The binder covers a largely helical patch on a bacterial PEP-utilising enzyme mobile domain-containing protein. Exposed methionine, proline and isoleucine side chains share this surface with polar groups and several acidic residues. The binder, a 93-residue miniprotein, lays its second and third helices across it. All structures and binding outcomes here are computed, with no experimental measurements behind them.

Target sequence: MSEVGRGQKTYDFGTARGRWVRLEGPDDVLGLMNAGADGLVAVVRDAGATFLGPVFDELAGVVCTGGTIRSHIGIISREYRIPGVVATLLSEEPDEGAEVELDATGPDGVVRLVGR

Starting binder: SAEEFLKIFREKAEKYREELSKGASEENEKLIENVFRRFERYVNRLVEIAGDHPEFEDLQDDALEDLDRIFVLVKRYIEEENEEERRRRRRRR

Predicted complex (target, then binder):
């Protein structure tokens, strides 16, 4: 398992695993609203990514490459208790569908690629 | 208020749902149901959160804007699917 990103954990969720999916806006989420979002770790670049709302409680986790724990996505992550890492600096982008682990056991939130 | 937000959302969603369902195929009816069910679940939870976090009023406004955007996207998807089906029928003749 290798680290591919690091940021601020939204709360002390321990660890969580899911399949990496990058979402840029509402039309990317339309397919998930139809089929469901179970088991996905959604990555977004916008800290105000409210378009995730309709599928948020189904996600295994969320990664945001901007924002803070006080941003809308950070607050929703805490309130819905969905594992989250915000202000994330990615050193590598996982392939679509790759299994990742979000790790909040240390002081930071860490994103790891599973099986590498 | 939370009551006003829910009323506005439900009225818009009902109108959008009715418009999208006119002449919709079984597949499109399922899409419409899945989308609006998830959206309604989300806004119900936003109301729960807003009671504890007043700063979440922005999230409610964003949800209404996202509802408008999703309506346009679903309508476009259904219209494009209907046009492609019409072309297929003409080619088979």
């Amino acid at each position: 398992m290798s680290e591919v990103g690091r940021g601020q954990k939204t709360y002390d969720f321990g660890t969580a695993r899911g399949r990496w999916v990058r979402l840029e806006g509402p039309d990317d989420v339309l397919g998930l609203m139809n089929a469901g979002a179970d088991g996905l770790v959604a990555v977004v670049r916008d800290a105000g990514a409210t378009f995730l709302g309709p599928v948020f409680d189904e996600l295994a986790g969320v990664v945001c490459t901007g924002g803070t724990i006080r941003s809308h996505i950070g607050i929703i992550s805490r309130e819905y208790r969905i594992p989250g890492v915000v202000a994330t600096l990615l050193s590598e982008e996982p392939d679509e569908g790759a299994e990742v682990e979000l790790d909040a056991t240390g002081p930071d939130g860490v994103v790891r690629l599973v099986g590498r | 208020s939370a009551e006003e937000f829910l009323k506005i959302f439900r009225e818009k969603a009902e109108k959008y749902r009715e418009e999208l369902s006119k002449g919709a195929s079984e597949e499109n009816e399922k899409l419409i149901e899945n989308v609006f069910r998830r959206f309604e679940r989300y806004v119900n939870r936003l109301v729960e959160i807003a009671g504890d976090h007043p700063e979440f009023e922005d999230l409610q406004d964003d949800a209404l804007e996202d509802l408008d955007r999703i309506f346009v996207l679903v309508k476009r998807y259904i219209e494009e699917e209907n046009e492609e089906e019409r072309r297929r029928r003409r080619r088979r003749r």

Each candidate is compared with the parent sequence, the best design up to that point.

## Candidate 1: Asn34Leu

Both chains have an asparagine at position 34. The binder's, on helix 2, packs against the target's and hydrogen bonds to its side chain and backbone. With leucine in its place, computed binding goes down sharply.

Leucine rests on target Met33, but its side chain cannot form hydrogen bonds. Binder Arg38 also loses its bond to that methionine's backbone. The site probably prefers a polar residue.

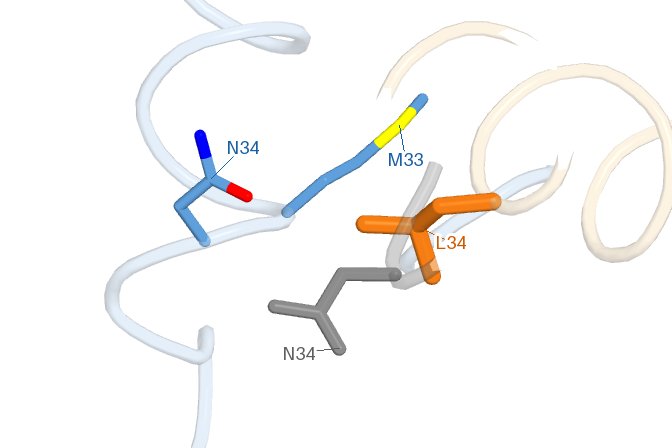
Asn34Leu beside target Met33 and Asn34, with the old side chain in gray, the new one in orange and target residues in blue. Each close-up shows one of several predicted models, with close polar atoms joined by dashes; some don't hold up in repeat predictions, and the text doesn't count them.

## Candidate 2: Leu59Ala

Binder Leu59, on helix 3, lies against target His72 and Ile76. Trimming it to alanine has a large negative predicted effect.

Alanine only grazes target His72, and farther away the contacts between the two Asn34 residues disappear. A methyl group is likely too small to fill this part of the interface.

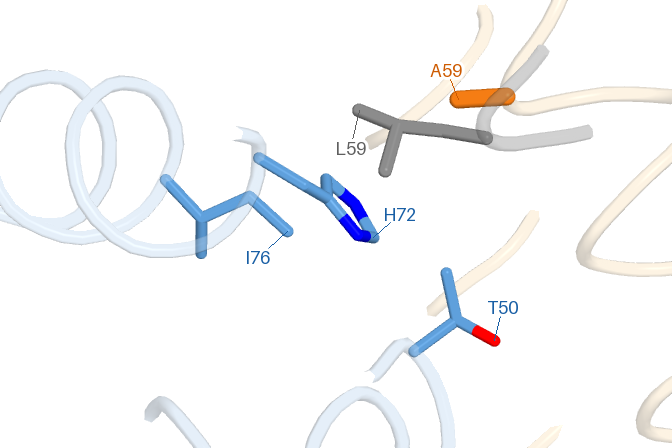
Leu59Ala with target Thr50, His72 and Ile76.

## Candidate 3: Ile49His

This mutation puts histidine on binder helix 2, where Ile49 touches target Glu79 and Tyr80. Computed binding stays about level.

Histidine keeps both partners, and the backbone at binder Tyr42 and Leu46 gains hydrogen bonds to target Tyr80. Those additions bring no clear benefit, and the parent sequence stays.

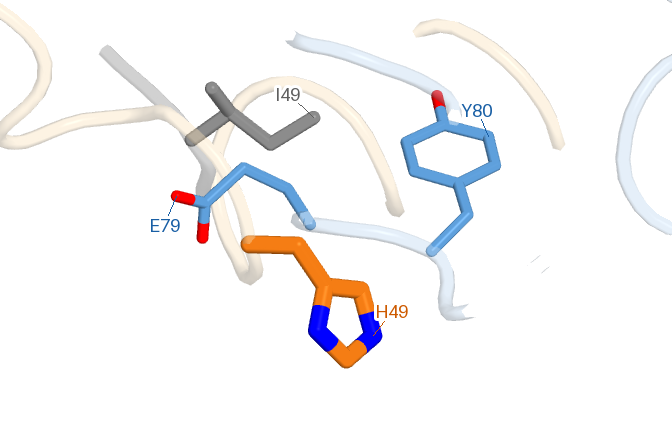
Ile49His next to target Glu79 and Tyr80.

## Candidate 4: Ile49Leu

The same isoleucine, against target Glu79 and Tyr80, now becomes its isomer leucine. The predicted effect is neutral.

Leucine touches the same pair, while binder Phe56 picks up target His72 and Ile76. With three side chains faring alike, position 49 seems undemanding. Isoleucine is retained.

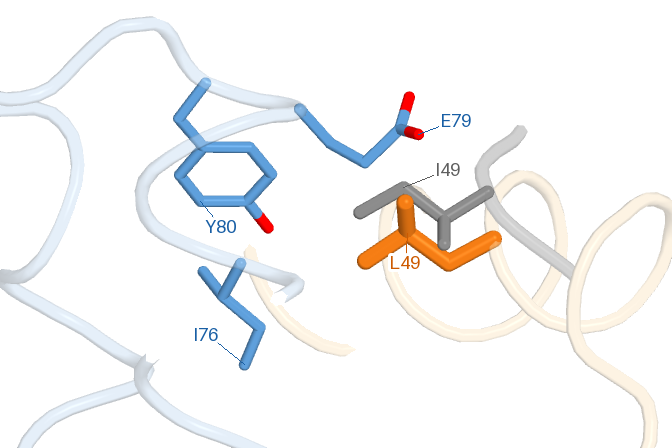
Ile49Leu with target Ile76, Glu79 and Tyr80.

## Candidate 5: Phe56Leu

On binder helix 3, Phe56 leans on target Ile75. When leucine replaces the ring, computed binding goes up.

Leucine reaches target His72 as well as Ile75, and binder His53 also settles against that isoleucine. The smaller, more flexible side chain may let the helices fit together more closely. Phe56Leu joins the parent sequence.

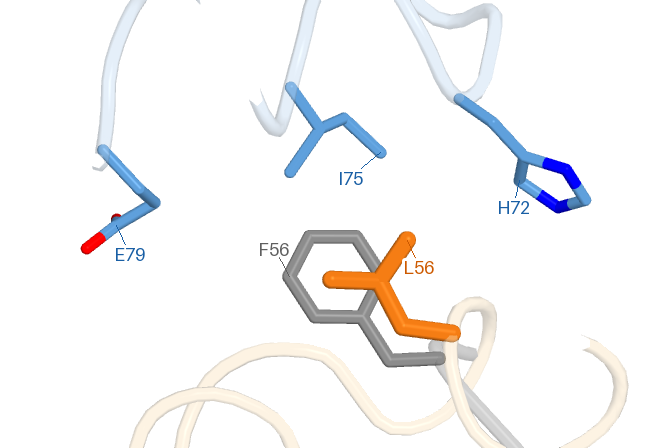
Phe56Leu among target His72, Ile75 and Glu79.

## Candidate 6: Val74Phe

Binder Val74, farther along helix 3, just brushes target Leu30. The predicted effect of enlarging it to phenylalanine is strongly negative.

The ring does pack against target Leu30, but the two Asn34 residues lose their hydrogen bonds and packing. One plausible reading is that the extra bulk props this end of the interface apart.

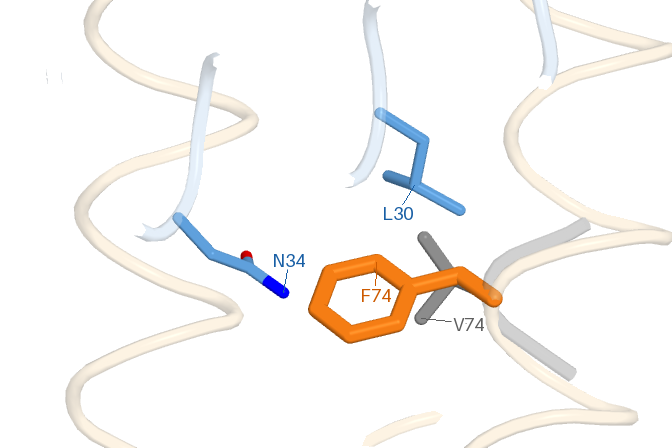
Val74Phe near target Leu30 and Asn34.

## Candidate 7: Leu31Met

Methionine is tried on binder helix 2 in place of Leu31, which touches target Asn34. There is little change in computed binding.

Methionine keeps that contact and extends to target Leu30, while binder Val35 also meets target Asn34. The added contact may be too peripheral to matter, and leucine stays.

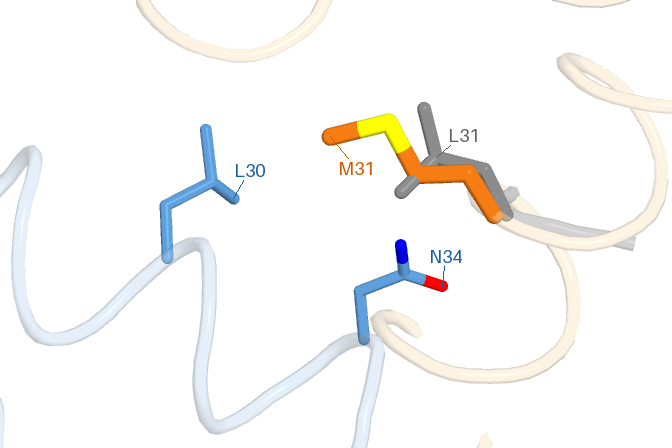
Leu31Met beside target Leu30 and Asn34.

## Candidate 8: Leu59Tyr

In the current parent sequence, binder Leu59 packs against target His72. Here it becomes tyrosine, and the predicted effect is positive.

Tyrosine spans target Gly48, Thr50 and His72 and hydrogen bonds to the histidine's backbone. Binder Tyr42 now packs against and bonds to that histidine too, and binder Asp66 bonds to the backbone of target Phe51. A broad ring with a polar tip seems to suit the site, filling space where alanine could not. Leu59Tyr is carried forward.

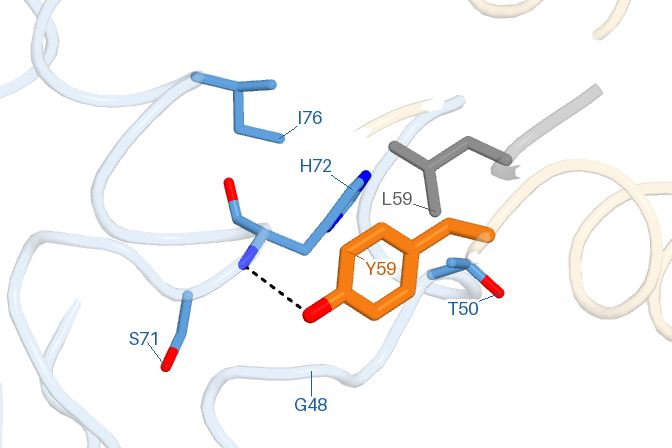
Leu59Tyr surrounded by target Gly48, Thr50, Ser71, His72 and Ile76.

## Candidate 9: Asn34Arg

Binder Asn34, hydrogen bonded to the side chain and backbone of target Asn34, is exchanged for arginine. Computed binding holds roughly steady.

Arginine gives up the backbone bond but still packs against and bonds to the target asparagine. Set beside the leucine result, this suggests that polarity matters more here than exact shape. The parent sequence keeps asparagine.

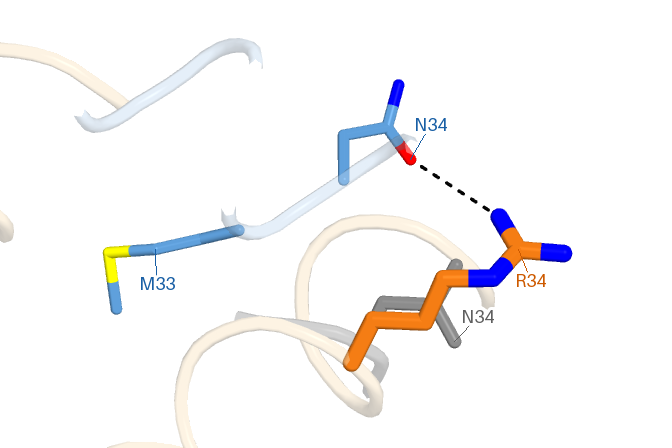
Asn34Arg facing target Met33 and Asn34.

## Candidate 10: Leu31Arg

Arginine next replaces binder Leu31, the helix 2 residue resting on target Asn34. The predicted effect is negligible, so the mutation is not kept.

Arginine hardly reaches the target. Binder Asn34 leaves its namesake and bonds to the backbone of target Met33, while binder Arg45 forms a salt bridge with target Glu79. The asparagine pairing therefore looks replaceable, and its loss may not be enough to explain the drops in other candidates.

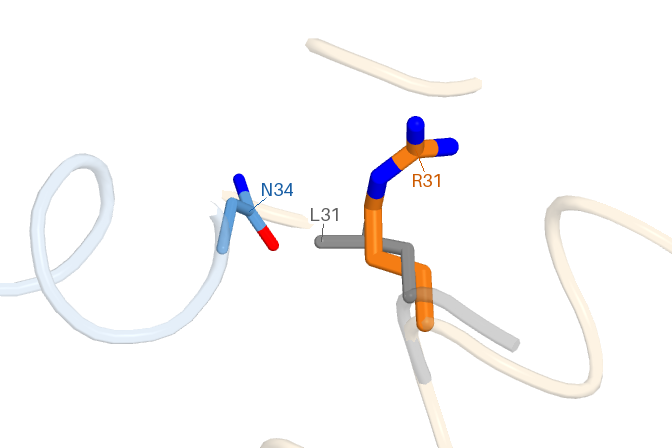
Leu31Arg near target Asn34.

## Candidate 11: Tyr59Asn

Binder Tyr59 covers target Gly48, Thr50 and His72 and bonds to the histidine's backbone. Substituting asparagine sends computed binding down.

Asparagine still touches target Thr50 and His72 and bonds to the histidine's side chain, but no longer reaches Gly48. Binder Tyr42 and Leu56 both lose contact with that histidine. A small amide apparently cannot support the surrounding packing as the ring does.

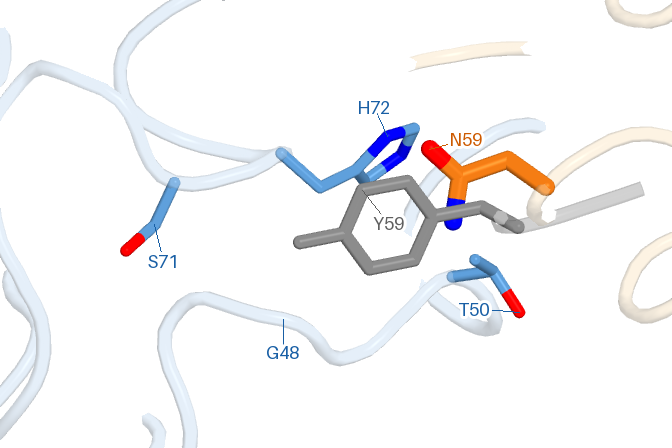
Tyr59Asn with target Gly48, Thr50, Ser71 and His72.

## Candidate 12: Val35Asp

Val35 on binder helix 2 sits against target Met33. Changing it to aspartate gives a strongly negative predicted effect.

Aspartate still touches the methionine, and the two Asn34 residues separate. The likely cost is pressing a charge against a hydrophobic side chain, where it sheds water without gaining a partner.

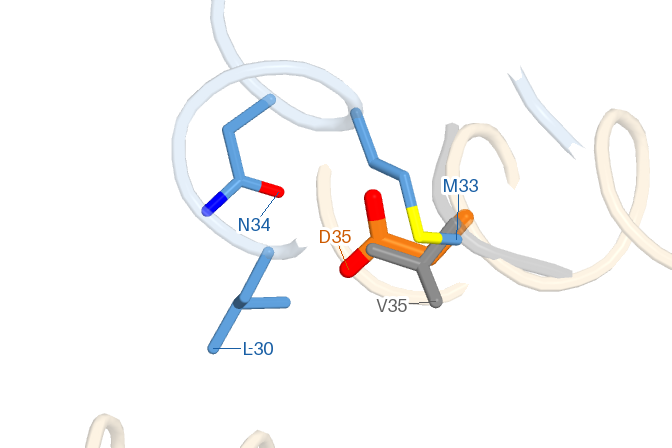
Val35Asp near target Leu30, Met33 and Asn34.

## Candidate 13: Phe39Leu

One turn along, binder Phe39 contacts target Met33 and Pro54. With leucine there, computed binding is essentially unchanged.

Leucine holds both contacts, so this spot seems to accept hydrophobic bulk with or without a ring. Phenylalanine remains in the parent sequence.

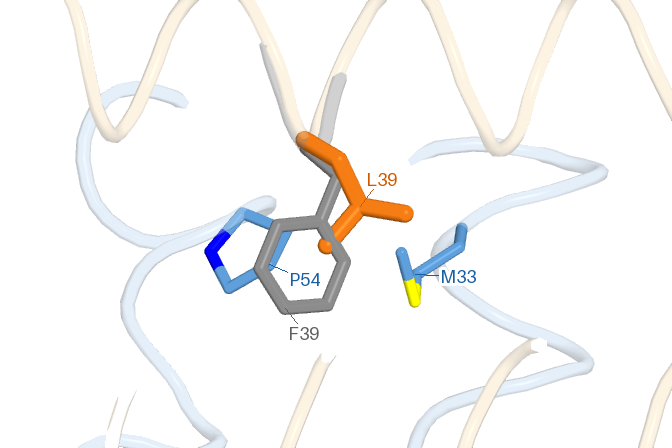
Phe39Leu against target Met33 and Pro54.

## Candidate 14: Tyr42Asn

Binder Tyr42, on helix 2, lies across target Gly53, Pro54 and His72 and hydrogen bonds to the histidine. Shortening it to asparagine takes computed binding steeply down.

The model no longer places the binder reliably, so there are no new contacts to interpret. The parent structure suggests why: asparagine is probably too short to bridge the target's proline and histidine.

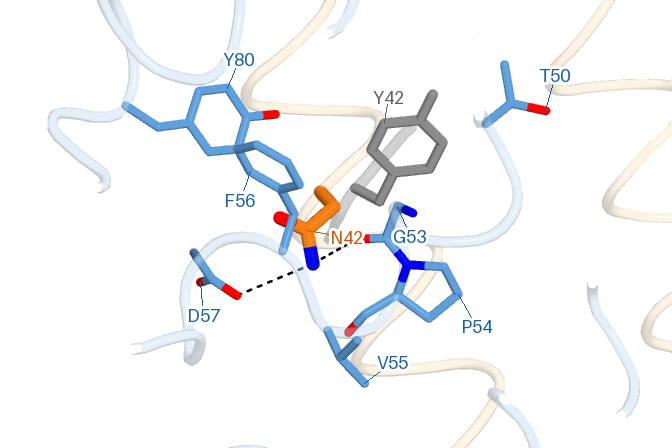
Tyr42Asn with nearby target residues, including Thr50, Gly53, Pro54 and Tyr80.

## Candidate 15: Tyr59Gln

Glutamine now takes the place of binder Tyr59, whose ring meets target Gly48, Thr50 and His72. The predicted effect is negative, and large.

Like asparagine, glutamine touches target Thr50 and bonds to the His72 side chain, but gives up Gly48 and the backbone bond. Binder Tyr42 stops packing on the histidine. This again points to a need for the ring's broad surface, though the contacts do not explain why glutamine fares worse than asparagine.

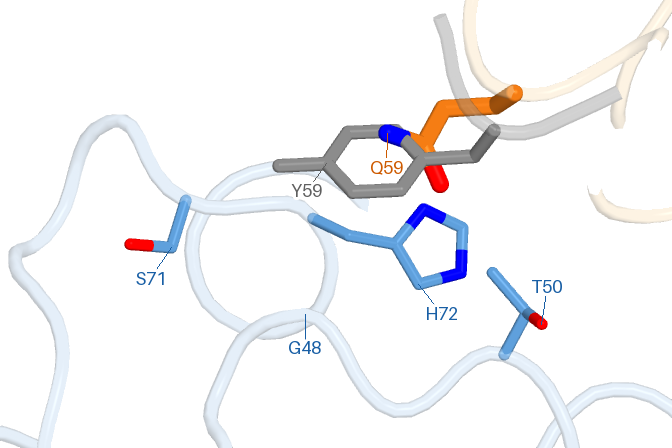
Tyr59Gln with target Gly48, Thr50, Ser71 and His72.

## Candidate 16: Arg38Phe and Tyr59Gln

Binder Arg38, on helix 2, packs on target Met33 and Pro54, bonds to the methionine's backbone and forms a salt bridge with target Glu58. It becomes phenylalanine, while binder Tyr59, against target Gly48, Thr50 and His72, becomes glutamine. Computed binding goes down a long way.

No dependable bound arrangement emerges. Phenylalanine cannot make arginine's polar contacts, which may add to the damage. However, Tyr59Gln alone already causes a large drop, so the cost of Arg38Phe by itself is unknown.

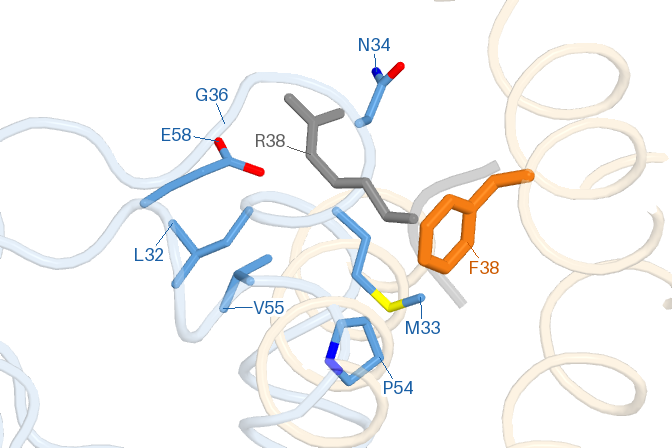
Arg38Phe, with the variant overlaid on the parent's pose, near target Met33, Pro54 and Glu58.

## Candidate 17: Ala63Val and Val74Ala

Two positions on binder helix 3 change together: Ala63, which skims target Thr50, becomes valine, and Val74, which skims target Leu30, becomes alanine. Their joint predicted effect is positive.

Val63 packs against target Thr50, as does binder Asp66, while Ala74 remains at the fringe of target Leu30. Binder Leu46 gains contact with target His72 as binder Leu56 loses it. Filling space by the threonine may help, and so may reducing bulk at position 74, but neither mutation is tested alone. Both enter the parent sequence.

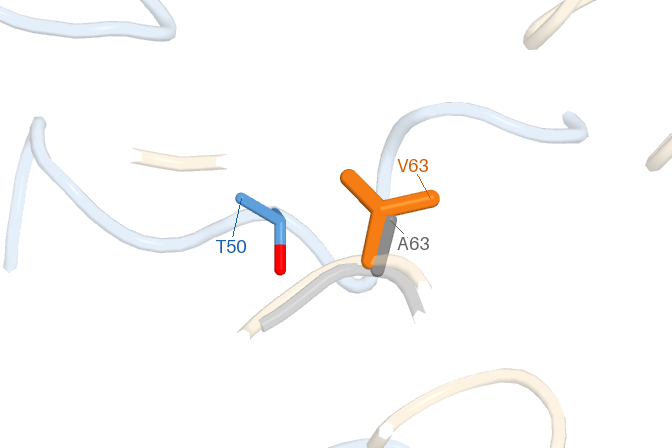
Ala63Val beside target Thr50.

## Candidate 18: Lys75Arg

Binder Lys75, on helix 3, has no lasting contact with the target. Swapping it for arginine leaves computed binding about where it was.

Arginine finds no stable partner either, as might be expected for a like-charged swap away from the interface. Lysine stays.

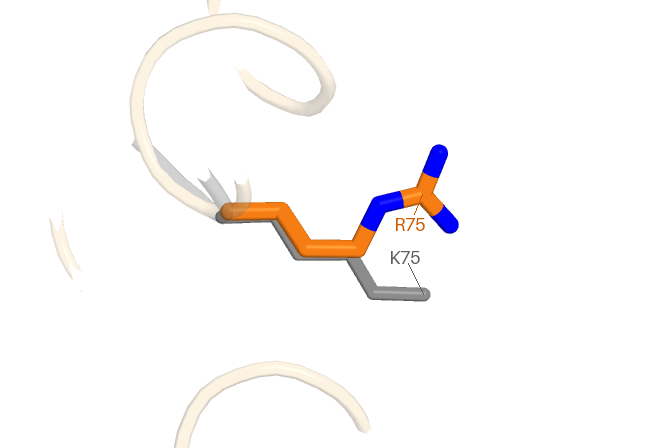
Lys75Arg, with no target residue close enough to be drawn.

## The resulting design

The best design overall is candidate 17, carrying Phe56Leu, Leu59Tyr, Ala63Val and Val74Ala. Its computed binding is far above that of the starting binder, and its interface is predicted with confidence.

Final binder: SAEEFLKIFREKAEKYREELSKGASEENEKLIENVFRRFERYVNRLVEIAGDHPELEDYQDDVLEDLDRIFVLAKRYIEEENEEERRRRRRRR

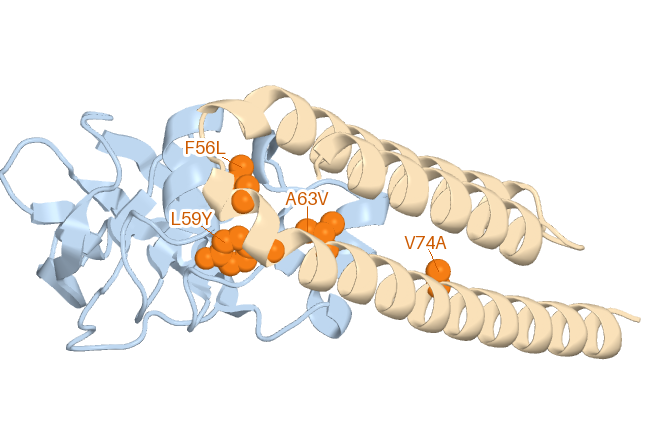
The final complex, with the target in pale blue, the binder in pale orange and side chains that differ from the start as orange spheres.

## What this target wants

The predictions favor tyrosines at binder positions 42 and 59, packing and hydrogen bonding around target His72 while covering target Pro54 and Thr50. They also favor leucine over phenylalanine at binder position 56, against target Ile75, and the combination of valine at 63 with alanine at 74.

Around target Met33, the predictions favor hydrophobic binder residues at 35 and 39, with a polar one at 34. Binder Arg38 and Arg41 meet the acidic patch of target Asp57 and Glu58 in the model, although their individual value is untested. Binder positions 31, 49 and 75 tolerate the substitutions tried.

The binder changes to avoid, on this computed evidence, are alanine or an amide at 59, asparagine at 42, aspartate at 35, leucine at 34 and a bulky ring at 74.